Interviewer: The target is a thioredoxin domain-containing protein from Aphidomorpha.

Its sequence is: MFLNVAKNMSFSKIISRTFSLTTTRHRIIKIQDQEDFNSQVLKSKEPVVIDFFATWCGPCKMLLPRIEKIIEEHNGTIHLVKVDIDDNAEIAMEYGVSVVPELVLMKDGKVQGKMIGLQDEDKLKKFVSKLSESSTEKK

The starting minibinder is: DLELFQMVVEMARRMMKHGTDEEVHEFLMEFLPILIERAKDEADRRELESMYARVKKGLSPDAEHQILFQFFLLVRKMAERAANQ

Predicted starting complex, target first:
């Protein structure tokens, strides 16, 4: 691991934070506020998967690596964002989210689907594939 | 009741961000019966009663935090209705 003997605690922390910030090409963006949501989600040219979560939510932590893996398989054509409902309750309210975890599919500013709860990868893959089928979307 | 609902909304928001599991439980036990008494919409009252019954039975901390979130959303809607009439 690095030169922990010299300044071990600080160096280890820096690597951890840097790795977290640079882990994927379709980076996990944590939404900061309504303006950030508007720019990252509503104005996005690419489809977006929104992961509504909370820090107290055990199943939310299990869901994240599963959805990350699936989004990575789409090679940057689908974005993944996270919305903490404790910090952004108004955004959650706007999209009818009352339970976490919940995933919301967005394309061109329109909801394409919603999925509540912890799900296995097969169900998540099928769910996300709706973004590839949006040419037949319902109005 | 607008002032009450608005105050409870802000308390719930603070509880969501900073509340310990015990503080969340105590908050819900204190304010659910108050809101049940003041609810004028029957659907709101039934939803509050359902929340209260579940909290009284004892829930995991995660489940109580889910109820706190749902409570915040509901009281906010109650405040909006009160402000409009």

Designer: All the structures and outcomes here are model predictions, untested by experiment.

Interviewer: The first trial makes M16Q, F69M and R76M in the binder. On the target, Met16 touches Ile85 and Asp86, Phe69 lies against Ile85, Ala92, Val97 and Ser98, and Arg76 meets Met93 and forms a salt bridge with Glu90. What happens?

Designer: Predicted affinity decreases sharply, and the binder has no reliable placement. Losing an aromatic ring and a charge pair could both matter, but the edits cannot be separated.

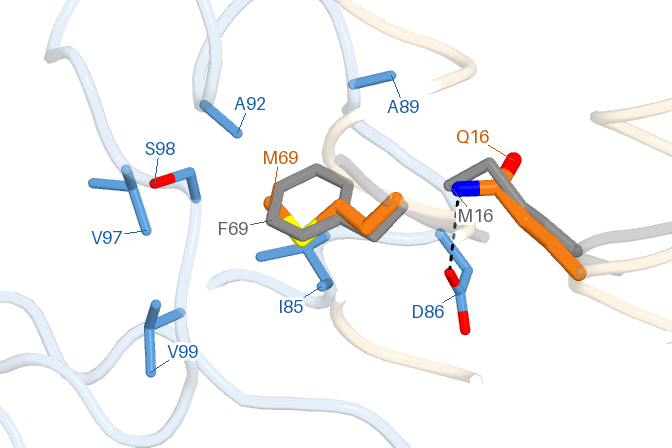
F69M and M16Q near target Ile85, Asp86 and Val97, with old side chains gray, new ones orange and target residues blue. In every panel, a dashed line is a polar contact in that particular model; some don't hold up in repeat predictions, and the text doesn't count them.

Interviewer: Next come R13H, Q70Y and K77I. Binder Arg13 pairs with target Glu90, Gln70 hydrogen-bonds to the backbone of target Ser98, and Lys77 rests on target Met93.

Designer: This variant is predicted to bind far more weakly, and its position is uncertain. Histidine is shorter than arginine and mostly uncharged, and tyrosine may not reproduce glutamine's backbone bond.

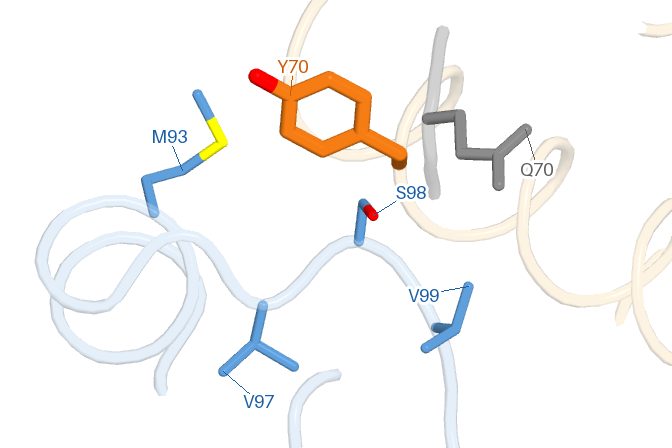
Q70Y beside target Met93, Val97, Ser98 and Val99.

Interviewer: What about F69N, F72I and L73T? Binder Phe69 covers the patch around target Ile85 and Val97, Phe72 touches target Ala89, and Leu73 meets target Met93 and Ser98.

Designer: The predicted effect is strongly negative, with no dependable binding arrangement. Small polar groups on this face of the binder's fourth helix probably suit the largely nonpolar patch poorly.

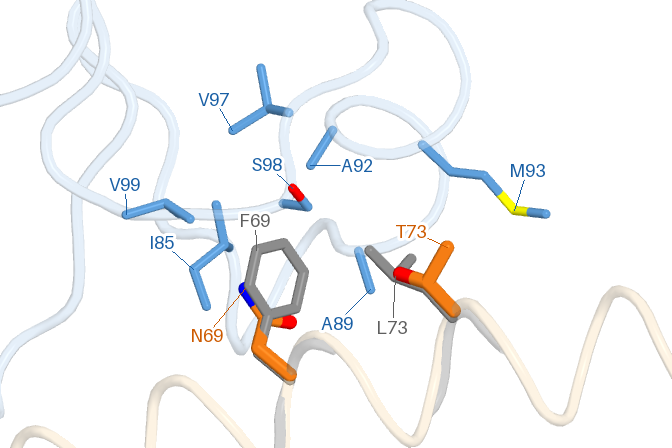
F69N and L73T, overlaid on the parent's pose, near target Ile85, Met93 and Val97.

Interviewer: And L73I alone, at the leucine that contacts target Met93 and Ser98?

Designer: Predicted affinity increases greatly, and L73I enters the parent sequence. Isoleucine touches the same residues, so the contacts do not explain the gain. Its branch near the backbone may simply fit better.

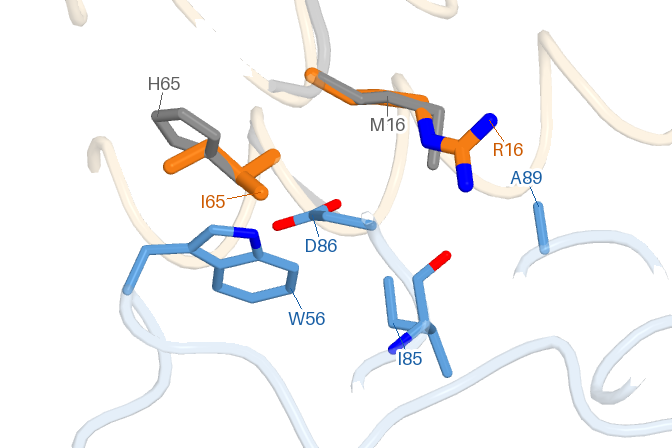
M16R and H65I, overlaid on the parent's pose, near target Trp56, Ile85 and Asp86.

Interviewer: Set against the starting sequence, before L73I, there is also the trial of M16R and H65I. Binder Met16 touches target Ile85 and Asp86, and His65 leans on target Trp56.

Designer: The pair is predicted to impair binding severely, leaving no clear placement. Isoleucine may be a poor substitute for a flat ring against tryptophan, though neither edit is isolated.

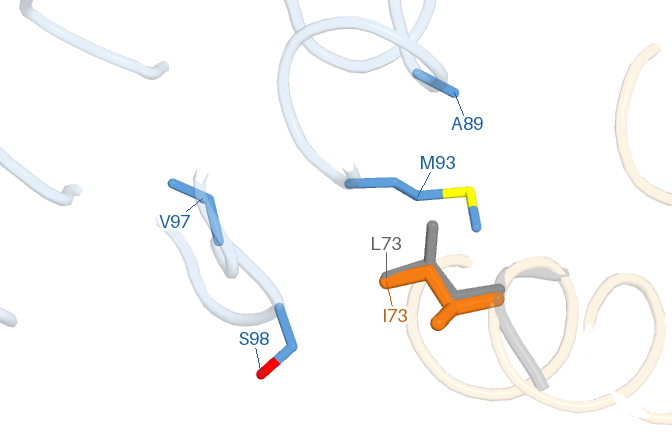
L73I beside target Ala89, Met93, Val97 and Ser98.

Interviewer: On the parent sequence carrying L73I, what does F69A do? The phenylalanine contacts target Ile85, Ala92, Val97 and Ser98.

Designer: It is predicted to be highly deleterious, and the complex becomes uncertain. This single edit shows how much depends on binder position 69. A methyl group presumably leaves bare the nonpolar surface that the ring covers.

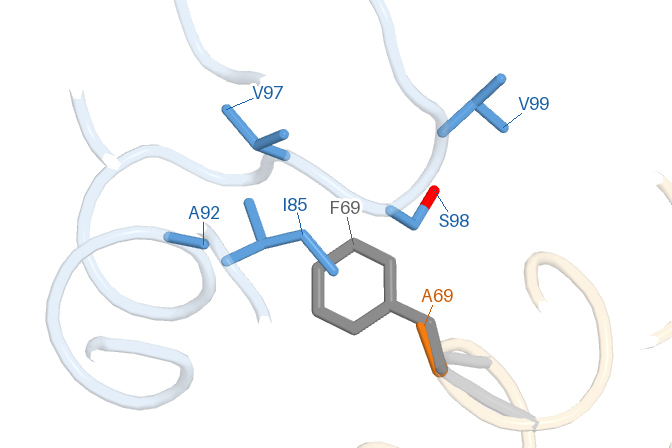
F69A, overlaid on the parent's pose, among target Ile85, Ala92, Val97 and Ser98.

Interviewer: How about M16R, S60G and H65R? Binder Met16 touches target Ile85 and Asp86, Ser60 sits in a loop without lasting target contact, and His65 meets target Trp56.

Designer: Predicted affinity decreases. Binder Arg16 hydrogen-bonds to the backbones of target Ile85 and Asp86 and forms a salt bridge with Asp86, while Arg65 still touches target Trp56. Binder Phe69 trades target Val97 for Ala89. That shift, or another cost of the edits, may outweigh the new polar bonds.

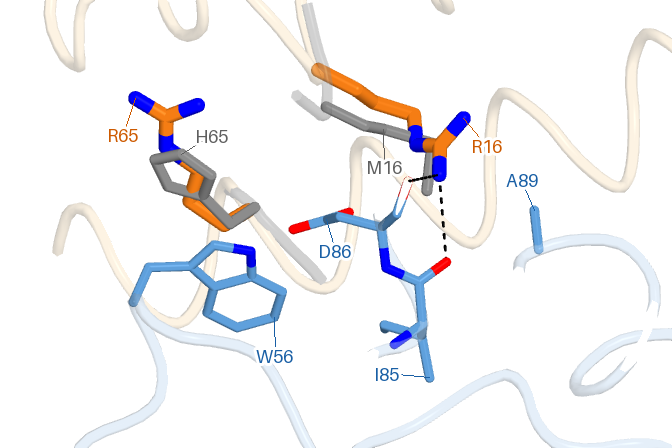
M16R and H65R near target Trp56, Ile85 and Asp86.

Interviewer: Now D62M and Q66F. Both binder residues touch target Trp56. Asp62 also hydrogen-bonds to the backbone of target Gly58, while Gln66 contacts target Val99 and bonds to the backbone of Val100.

Designer: The variant is predicted to bind much more weakly. Met62 lies against target Trp56 and Pro59, and Phe66 against target Trp56 and Val99, but both backbone bonds disappear. Binder Met16 and Gln70 also lose their packing against target Ile85 and Ser98, respectively. Nonpolar contact here seems unable to replace the hydrogen bonds.

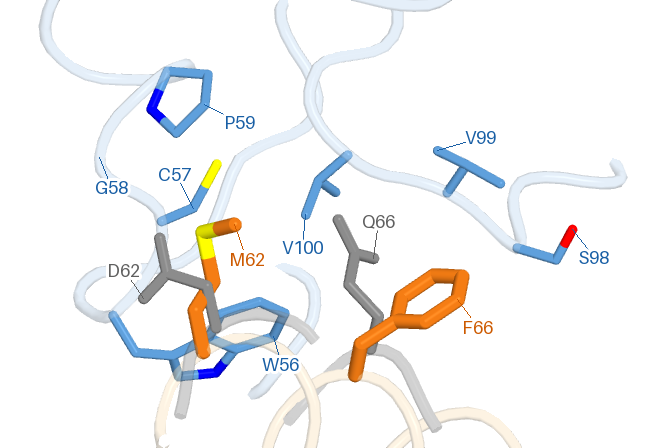
Q66F and D62M near target Trp56, Gly58, Pro59, Val99 and Val100.

Interviewer: What follows from H65R and F69Q, replacing the histidine on target Trp56 and the phenylalanine on the patch around target Ile85 and Val97?

Designer: Predicted affinity falls steeply, with no trustworthy placement. Given F69A, losing the ring at binder position 69 is a likely cause, although H65R may contribute.

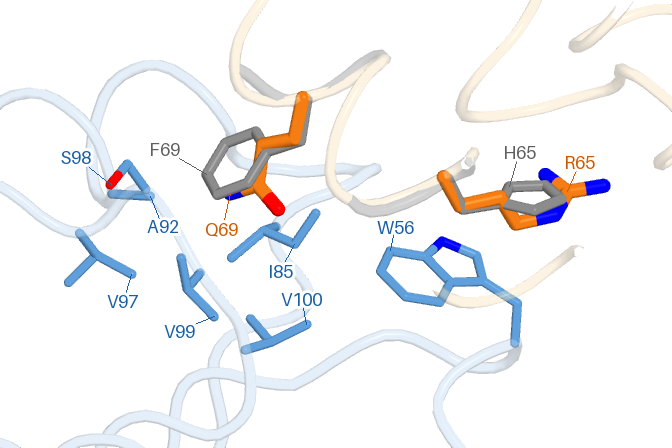
F69Q and H65R, overlaid on the parent's pose, near target Trp56, Ile85 and Val97.

Interviewer: And M51K with F69W? Met51, in the binder's third helix, has no regular target contact, while Phe69 touches target Ile85, Ala92, Val97 and Ser98.

Designer: They are predicted to improve binding, and both join the parent sequence. Trp69 keeps those contacts, reaches target Ala89 and Met93, and hydrogen-bonds to the backbone of target Val97, though binder Met16 loses target Ile85. The larger ring and its NH donor plausibly explain the gain, but a role for M51K cannot be excluded.

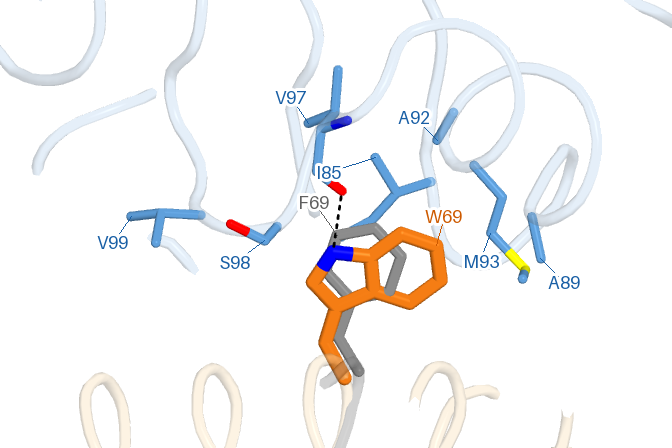
F69W among target Ile85, Ala89, Ala92, Met93 and Val97.

Interviewer: Next are M16R, F72Y and A79K. Binder Met16 now touches target Asp86, Phe72 rests on target Ala89, and Ala79 makes no consistent contact.

Designer: The predicted effect is positive, and all three are carried forward. Arg16 bonds to the backbones of target Ile85 and Asp86 and pairs with the charge of Asp86. Tyr72 only grazes target Ala89 and Met93, and Lys79 has no stable partner. Arginine seems suited to this acidic loop, but it also appears in two variants predicted to bind more weakly, so the accompanying edits or background matter.

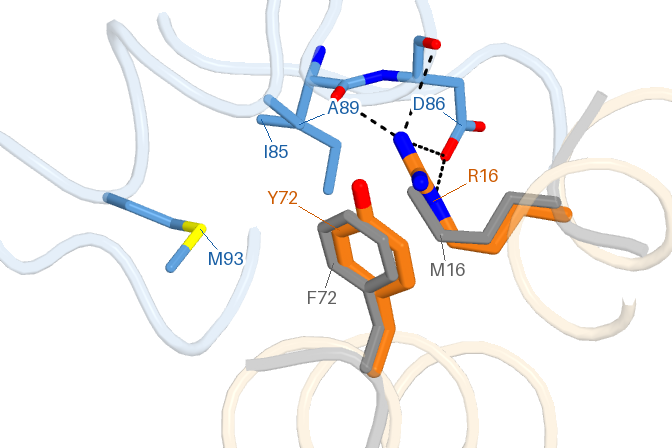
M16R and F72Y near target Ile85, Asp86, Ala89 and Met93.

Interviewer: What about R16V, K17G and Y72F? Binder Arg16 holds target Ile85 and Asp86, Lys17 forms a salt bridge with target Asp87, and Tyr72 brushes target Ala89 and Met93.

Designer: Together they are predicted to be strongly deleterious. Val16 merely touches target Asp86, and Gly17 hardly reaches the target. Phe72 settles on target Ala89, while binder Trp69 loses target Met93. Removing the positive charges and hydrogen bonds facing the acidic loop is the likeliest cost.

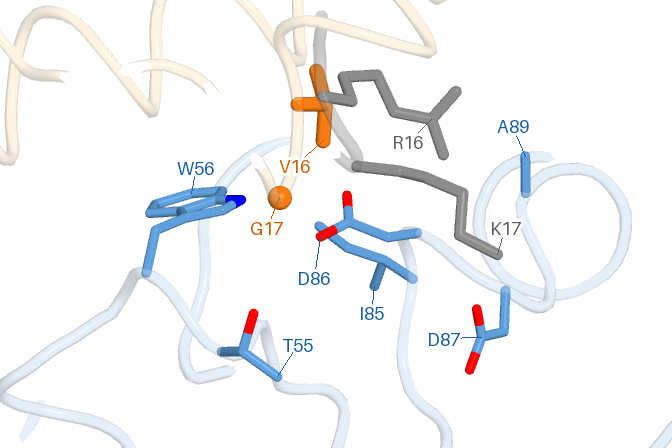
R16V and K17G near target Ile85, Asp86 and Asp87.

Interviewer: And Y72V alone, where the tyrosine lightly touches target Ala89 and Met93?

Designer: It is predicted to impair binding. Valine just skims target Met93, and binder Arg16 and Asp62 lose their backbone bonds to target Ile85 and Gly58, respectively. The ring may help position the binder despite its light contact.

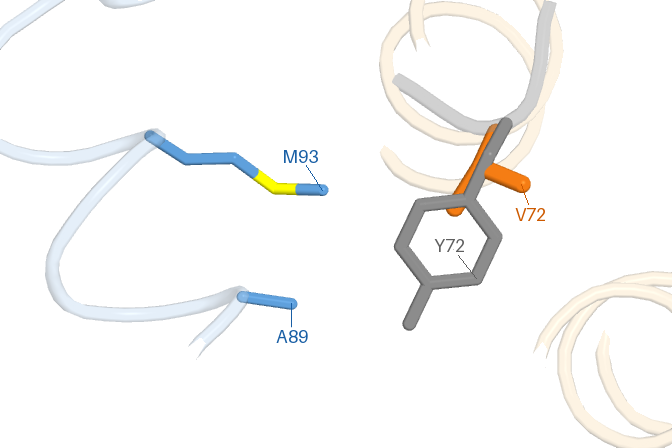
Y72V beside target Ala89 and Met93.

Interviewer: What does Q66N do? Binder Gln66 sits against target Trp56 and Val99 and bonds to the backbone of target Val100.

Designer: Predicted affinity decreases greatly. Asparagine keeps all those contacts, so they leave the result unexplained. The shorter side chain may make the bond with poorer geometry.

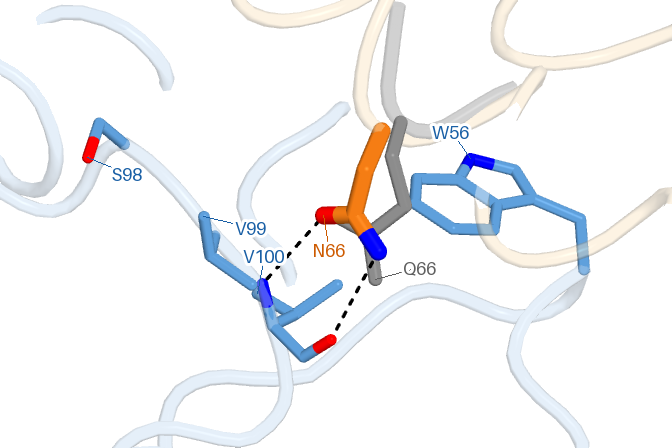
Q66N near target Trp56, Val99 and Val100.

Interviewer: How about Q66K and Q70E? These binder glutamines bond to the backbones of target Val100 and Ser98, respectively.

Designer: The predicted effect is strongly negative. Lys66 retains only target Trp56, and Glu70 has no lasting contact. Binder Trp69 gains a backbone bond to target Ser98 and Tyr72 settles on target Ala89, but the links from binder Lys17, Asp62 and Trp69 to target Asp87, Gly58 and Met93 are lost. Charged groups probably match this exposed backbone less well than neutral amides.

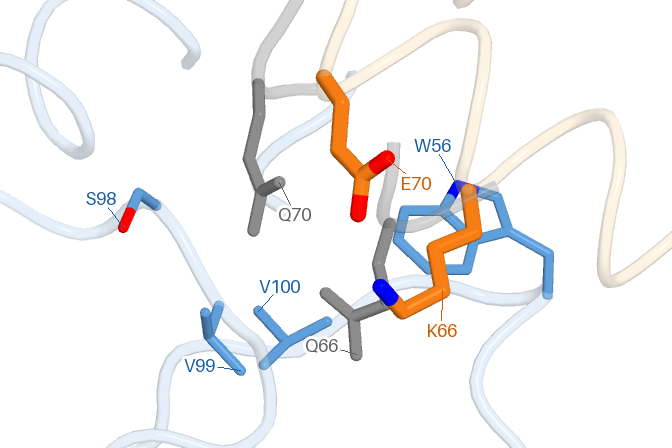
Q66K and Q70E near target Trp56, Ser98, Val99 and Val100.

Interviewer: And Q66Y, at the same glutamine beside target Trp56, Val99 and Val100?

Designer: It is predicted to bind far more weakly, with no reliable placement. Since shorter, charged and aromatic replacements all occur in variants that fare poorly, the site probably needs both glutamine's reach and its amide.

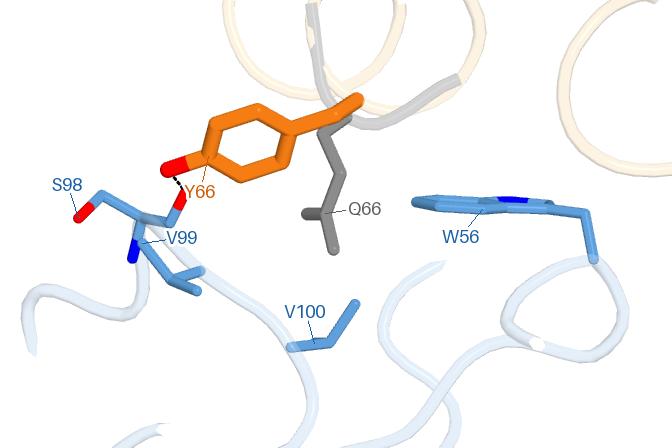
Q66Y near target Trp56, Ser98, Val99 and Val100.

Interviewer: Which design is best overall?

Designer: The one carrying M16R, M51K, F69W, F72Y, L73I and A79K. It is predicted to bind much more tightly than the start, with a confidently modelled interface.

Its sequence is: DLELFQMVVEMARRMRKHGTDEEVHEFLMEFLPILIERAKDEADRRELESKYARVKKGLSPDAEHQILWQFYILVRKMKERAANQ

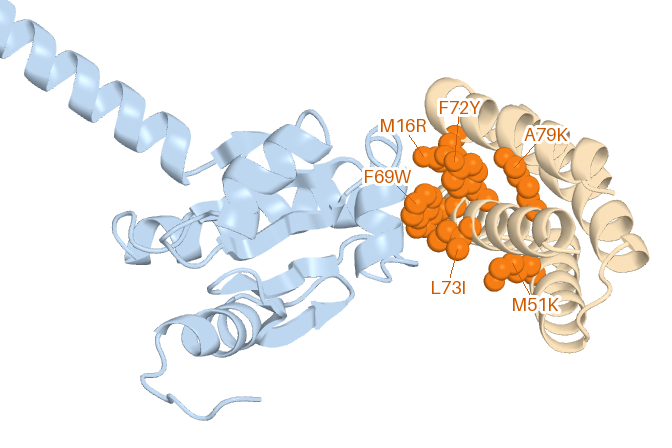
The whole final complex, with the target pale blue, the binder pale orange and side chains that differ from the start as orange spheres.

Interviewer: What does this target want from a binder?

Designer: The predictions favor a large aromatic at binder position 69, with tryptophan covering the patch around target Ile85, Ala92 and Met93 and bonding to the Val97 backbone. Beside it, they favor isoleucine at 73 and tyrosine over valine at 72. Binder Gln66 is strongly preferred, and along with Gln70 and Asp62 it bonds to the target's loop backbones, while binder His65 rests on target Trp56. Positive side chains at binder positions 16, 17 and 76 meet target Asp86, Asp87 and Glu90, though the evidence for them comes from combined edits. The predictions argue against small or polar residues at 69, replacing Gln66, trading backbone hydrogen bonds for nonpolar bulk, and stripping the positive charges opposite the acidic loop.